Engineer: The target is small ubiquitin-related modifier from Thalictroideae: MSEAADDDHIKLKIKDQNGKEMFFRIKRTTELGKVIKTYCDRQAMDPKIVRFFCDGQRIRGSETPAELDMDDDVEIDAMIHQTGG

The starting nanobody, numbered sequentially, is: QVQLQESGGGLVQAGGSLRLSCAVSGSTDLLIRTDWYRQAPGKQRELVASLPLGKPPKYADSVKGRFTITRDNAKNTVYLQMNSLKPEDTAVYYCHAEPLDKDDHEVTLLYWGQGTQVTVSS

Analyst: All structures and binding changes here are computed, and none is confirmed by measurement.

Engineer: Could K58R, in CDR2, give the binder a tighter hold?

Analyst: No, the predicted hold stays similar. Neither positive side chain makes steady contact with the target. Binder Leu109 stops packing against target Arg42, at no evident cost. The starting design remains the reference.

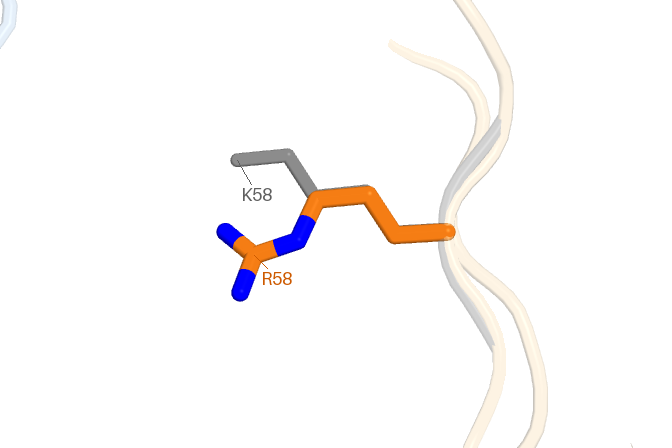
K58R, with the old binder overlaid on the new pose and no target residue near enough to draw; close-ups show old side chains gray, new ones orange and target residues blue. Throughout, dashed lines are the polar contacts of just the one model drawn; the description keeps to bonds found in a majority of the models.

Engineer: Is V107D, in CDR3, an improvement?

Analyst: No, it's a large predicted step backward. Binder Val107 nestles among target Phe24, Ile26, Lys34, Val35 and Thr38, between strand and helix. Aspartate yields no reliable pose, probably because this largely greasy pocket suits a charge poorly.

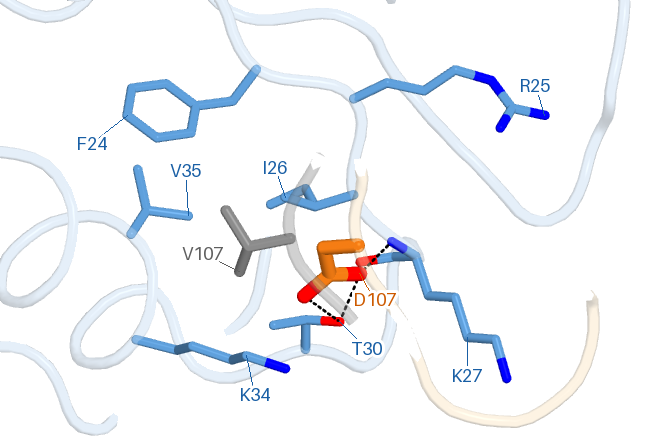
V107D with target Phe24, Ile26, Lys34 and Val35.

Engineer: Does K58R+T108V tighten or loosen the modelled complex?

Analyst: Neither; it's about unchanged. Binder Arg58 stays clear of the target, and Val108 in CDR3 keeps threonine's backbone hydrogen bond to target Arg25. Binder Leu109 and Tyr111 lose their contacts with target Arg42. Neither swap is kept.

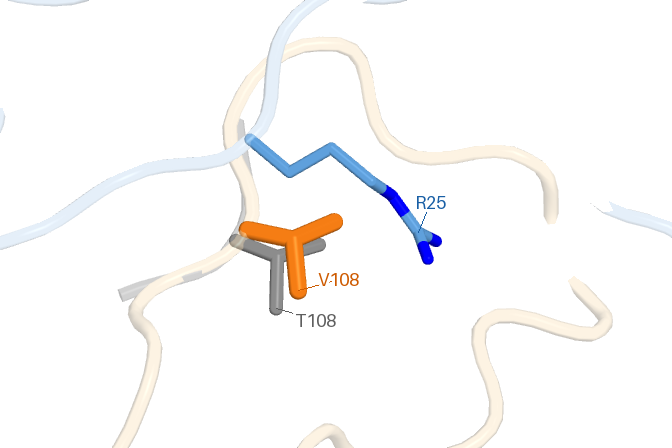
T108V with target Arg25.

Engineer: Could D101N+T108V, both in CDR3, tighten the hold?

Analyst: Yes, a tighter hold is predicted, and this becomes the reference. Binder Asp101 had no steady contact, whereas neutral Asn101 grazes target Arg42. Val108 keeps the backbone bond and now also packs against target Arg25. The previous variant hints that valine is insufficient, but neither swap appears alone, so the pair shares the credit.

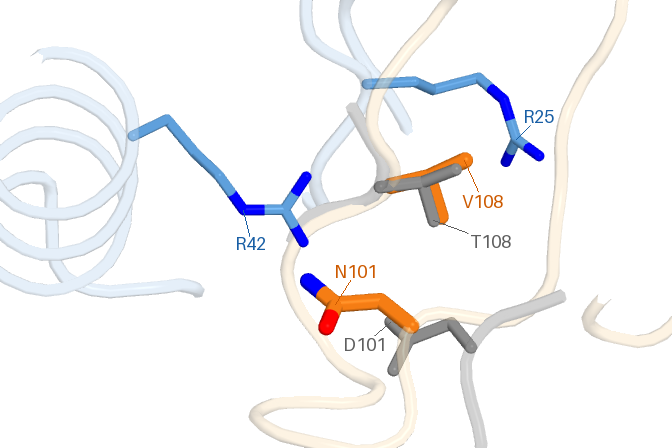
D101N+T108V with target Arg25 and Arg42.

Engineer: Is R33K, in CDR1, an improvement on that?

Analyst: Yes, a predicted improvement, and it joins the reference. The swap keeps the positive charge, and neither side chain steadily touches the target, so the contacts don't explain the gain.

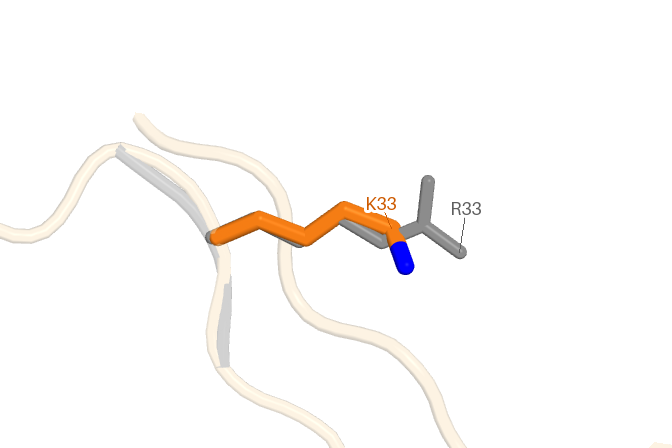
R33K, with the old binder overlaid on the new pose and no target residue in range.

Engineer: What does P99F, in CDR3, do to the modelled complex?

Analyst: It tightens it greatly and is carried forward. Neither residue has a steady target contact. However, binder Asn101 gains hydrogen bonds to target Thr38 and Arg42, while binder Glu106 loses its salt bridge to target Lys34. Replacing the rigid proline may let the loop settle better against the helix.

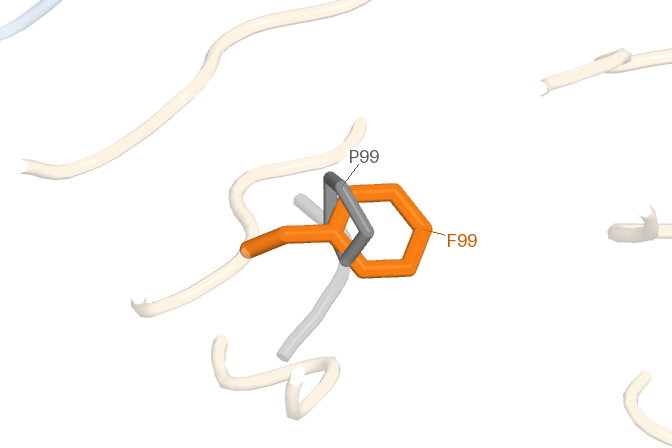
P99F, with no target residue close enough to draw.

Engineer: Could V108P tighten the hold?

Analyst: No, the predicted hold is far looser. Binder Pro108 retains a backbone bond to target Arg25 but loses the packing there, and binder Leu109 leaves target Thr38 and Arg42. Binder Asp103 and Glu106 gain salt bridges to target Arg42 and Lys34 respectively, while binder Lys102 approaches the like-charged Arg42. Proline restricts the backbone and lacks an amide hydrogen, so it plausibly distorts this strand-like stretch.

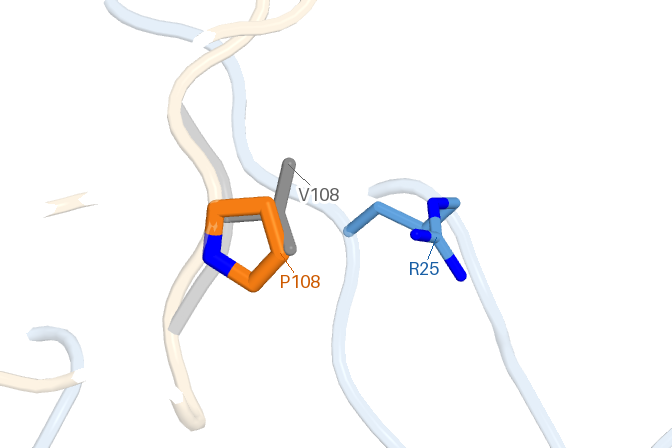
V108P with target Arg25.

Engineer: Is E106Q+V108I, both in CDR3, an improvement?

Analyst: No, it's predicted to be on par, so the reference stays. Binder Gln106 still rests against target Lys34 but loses glutamate's hydrogen bond to target Thr30. Ile108 reproduces valine's contacts with target Arg25. The charge at 106 looks dispensable, at least in this pairing.

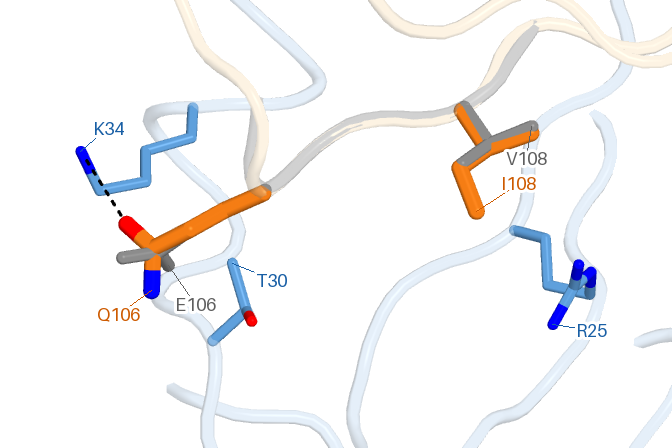
E106Q+V108I with target Arg25, Thr30 and Lys34.

Engineer: Does K58L tighten or loosen the modelled complex?

Analyst: Neither. Binder Lys58 now brushes target Met1, and leucine brushes Ser2 instead. Such glancing contact with the chain's end seems indifferent to charge.

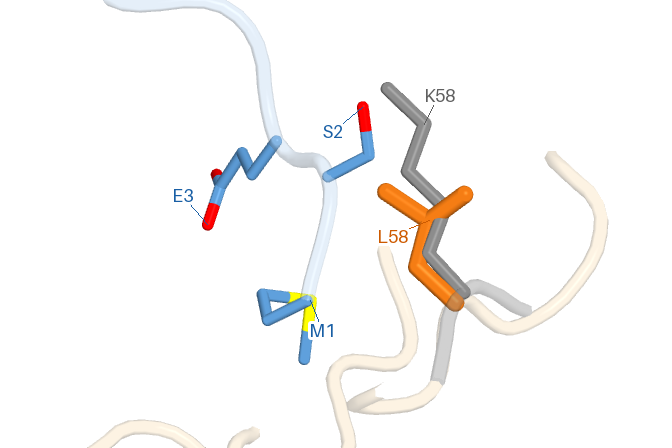
K58L with target Met1, Ser2 and Glu3.

Engineer: Could V108Q give a tighter hold?

Analyst: No, the expected hold stays similar. Binder Gln108 keeps the backbone bond and packing with target Arg25 and adds another hydrogen bond to it. That bond may only repay the cost of shedding water.

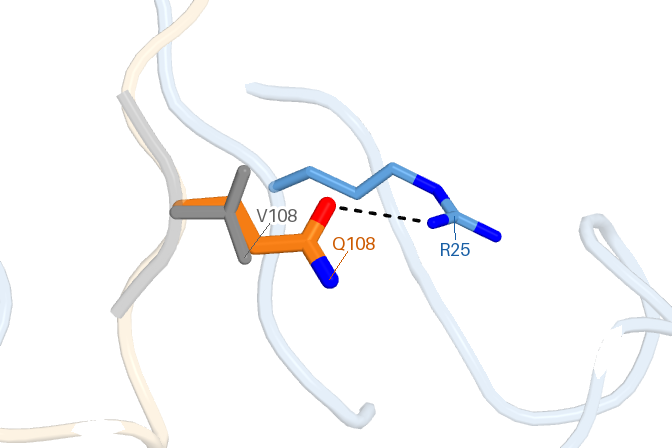
V108Q with target Arg25.

Engineer: Is L30P+P52T, in CDR1 and CDR2, an improvement?

Analyst: No, it's on par in the prediction. One loop gains a proline and the other loses one, but neither position steadily contacts the target, before or after. Binder Lys102 moves near target Arg42 with no apparent net penalty.

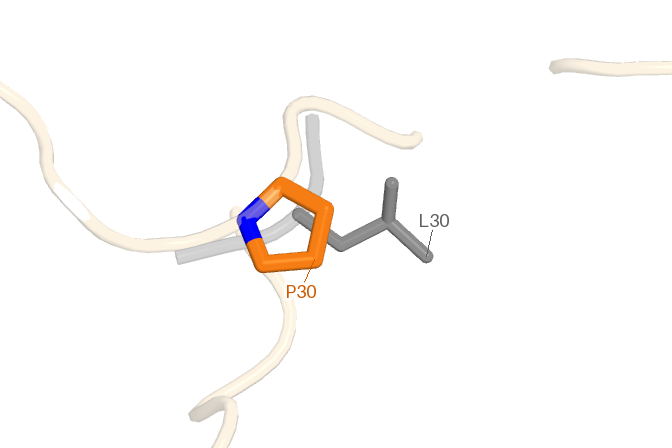
L30P, with no target residue within drawing range.

Engineer: How does V107A affect the modelled complex?

Analyst: It loosens it sharply. Binder Val107 packs against target Phe24, Ile26, Lys34 and Thr38, while alanine only skims Arg25, Ile26 and Thr38. Binder Leu109 also loses target Arg42, and binder Glu106's restored salt bridge to target Lys34 doesn't compensate. Being nonpolar is apparently not enough without the bulk to fill the pocket.

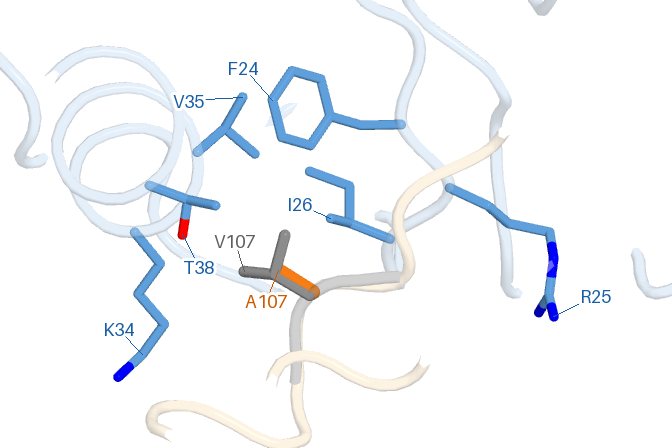
V107A with target Phe24, Arg25, Ile26, Lys34 and Thr38.

Engineer: Could Y59Q+V108G tighten the hold?

Analyst: No, a similar hold is predicted. Binder position 59, in CDR2, grazes target Met1 either way. Gly108 gives up the packing on target Arg25 but keeps the backbone bond, and binder Leu109 loses target Arg42. This suggests that 108 matters mainly for its backbone, and that lost packing alone doesn't explain proline's result.

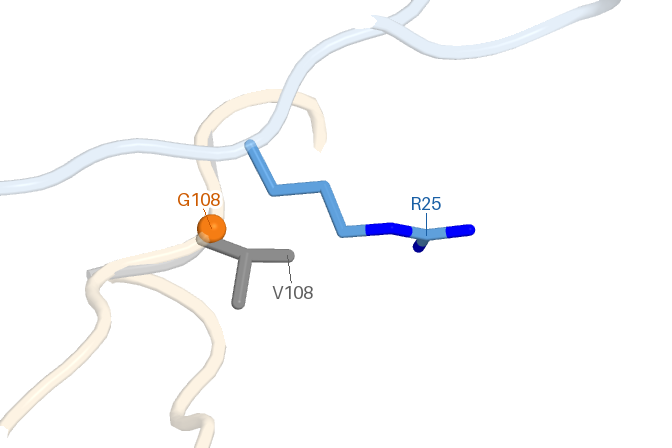
V108G with target Arg25.

Engineer: Is V107N an improvement?

Analyst: No, it's a major step backward in the prediction. Binder Asn107 trades valine's packing for a hydrogen bond to target Thr38. The salt bridge to target Lys34 shifts from binder Asp104 to Glu106, and binder Leu109 leaves target Arg42. Asparagine is near valine's size, so even an uncharged polar group seems ill suited here.

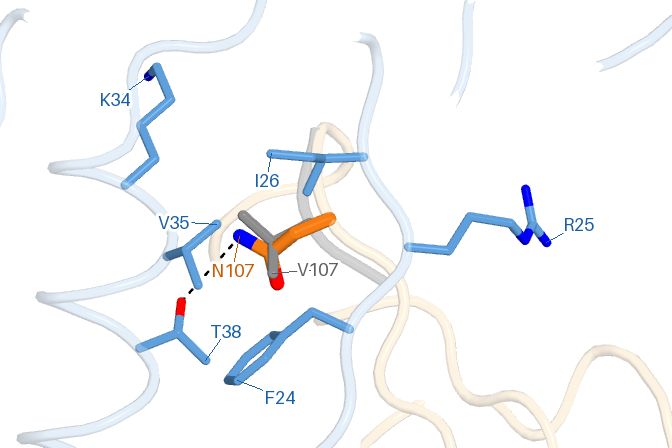
V107N with target Phe24, Ile26, Lys34 and Thr38.

Engineer: Does V108T tighten or loosen the modelled complex?

Analyst: Neither; it's essentially unchanged. The original threonine, branched like valine, makes the same backbone bond and packing with target Arg25. That points toward D101N as the source of the earlier pair's gain, though the surrounding binder has since changed.

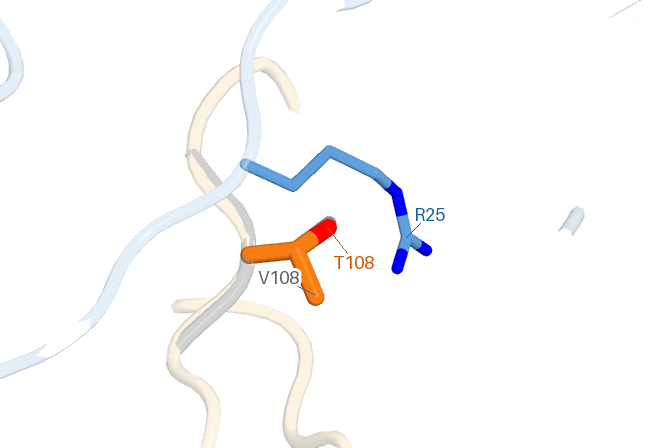
V108T with target Arg25.

Engineer: Could V107E+L110I, both in CDR3, give a tighter hold?

Analyst: No, the predicted hold is much looser. Binder Glu107 replaces valine's packing with hydrogen bonds to target Thr38 and the Val35 backbone. Binder Ile110 keeps leucine's packing on target Lys11 and Phe23 and its backbone bond to Phe23, but loses Phe24 and Arg25. Binder Asn101 and Leu109 also lose target Thr38, and binder Glu106 loses target Lys34. The other swaps at 107 make glutamate the likely cause, but isoleucine's share is unknown.

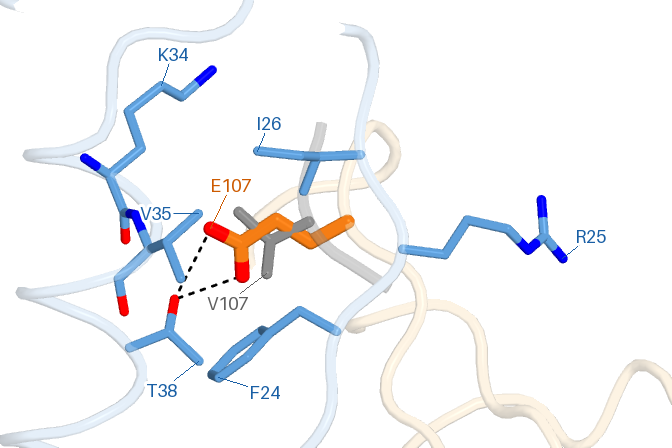
V107E with target Phe24, Ile26, Val35 and Thr38.

Engineer: Is Y59N an improvement?

Analyst: No, it's predicted to be on par. Binder Asn59 only brushes target Met1, as tyrosine does, so the aromatic ring appears to add little.

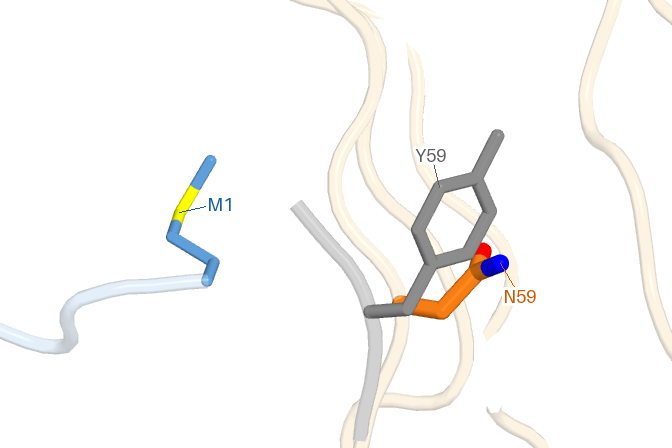
Y59N with target Met1.

Engineer: Which design comes out best overall?

Analyst: The one carrying R33K+P99F+D101N+T108V, with a confidently modelled interface and far better predicted binding than the start: QVQLQESGGGLVQAGGSLRLSCAVSGSTDLLIKTDWYRQAPGKQRELVASLPLGKPPKYADSVKGRFTITRDNAKNTVYLQMNSLKPEDTAVYYCHAEFLNKDDHEVVLLYWGQGTQVTVSS

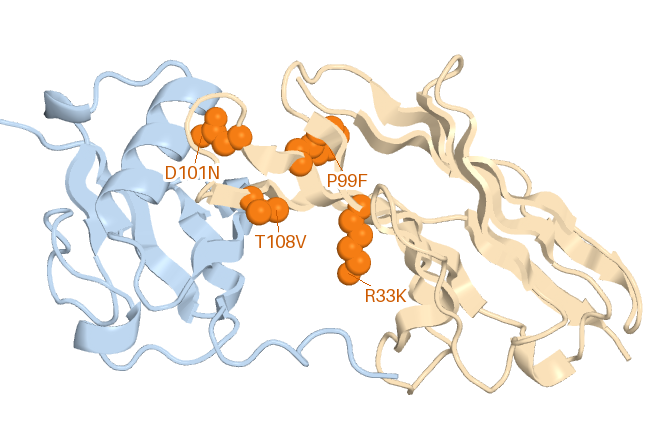
The whole final complex, with the target pale blue, the binder pale orange and side chains that differ from the start as orange spheres.

Engineer: What does this target want from a binder?

Analyst: The predictions favor a CDR3 that pairs with the target's strand, through backbone bonds from binder 108 to target Arg25 and binder Leu110 to target Phe23. Position 107 needs a nonpolar side chain large enough to fill the pocket beside the helix, and valine is far ahead of the smaller, polar and acidic alternatives tried. Binder Leu109 and Leu110 extend the hydrophobic contact over target Phe24, though neither is varied alone. Position 108 accepts varied side chains, but avoid proline.

Around this core, the best model has binder Asn101 hydrogen-bonding to target Thr38 and Arg42, with binder Asp29, Glu98 and Asp104 forming salt bridges to target Arg42, Arg25 and Lys34 respectively. The predictions also favor binder Phe99 and Lys33, probably indirectly. They show little return from changing binder 58 or 59, and none from trading the packing at 107 for hydrogen bonds.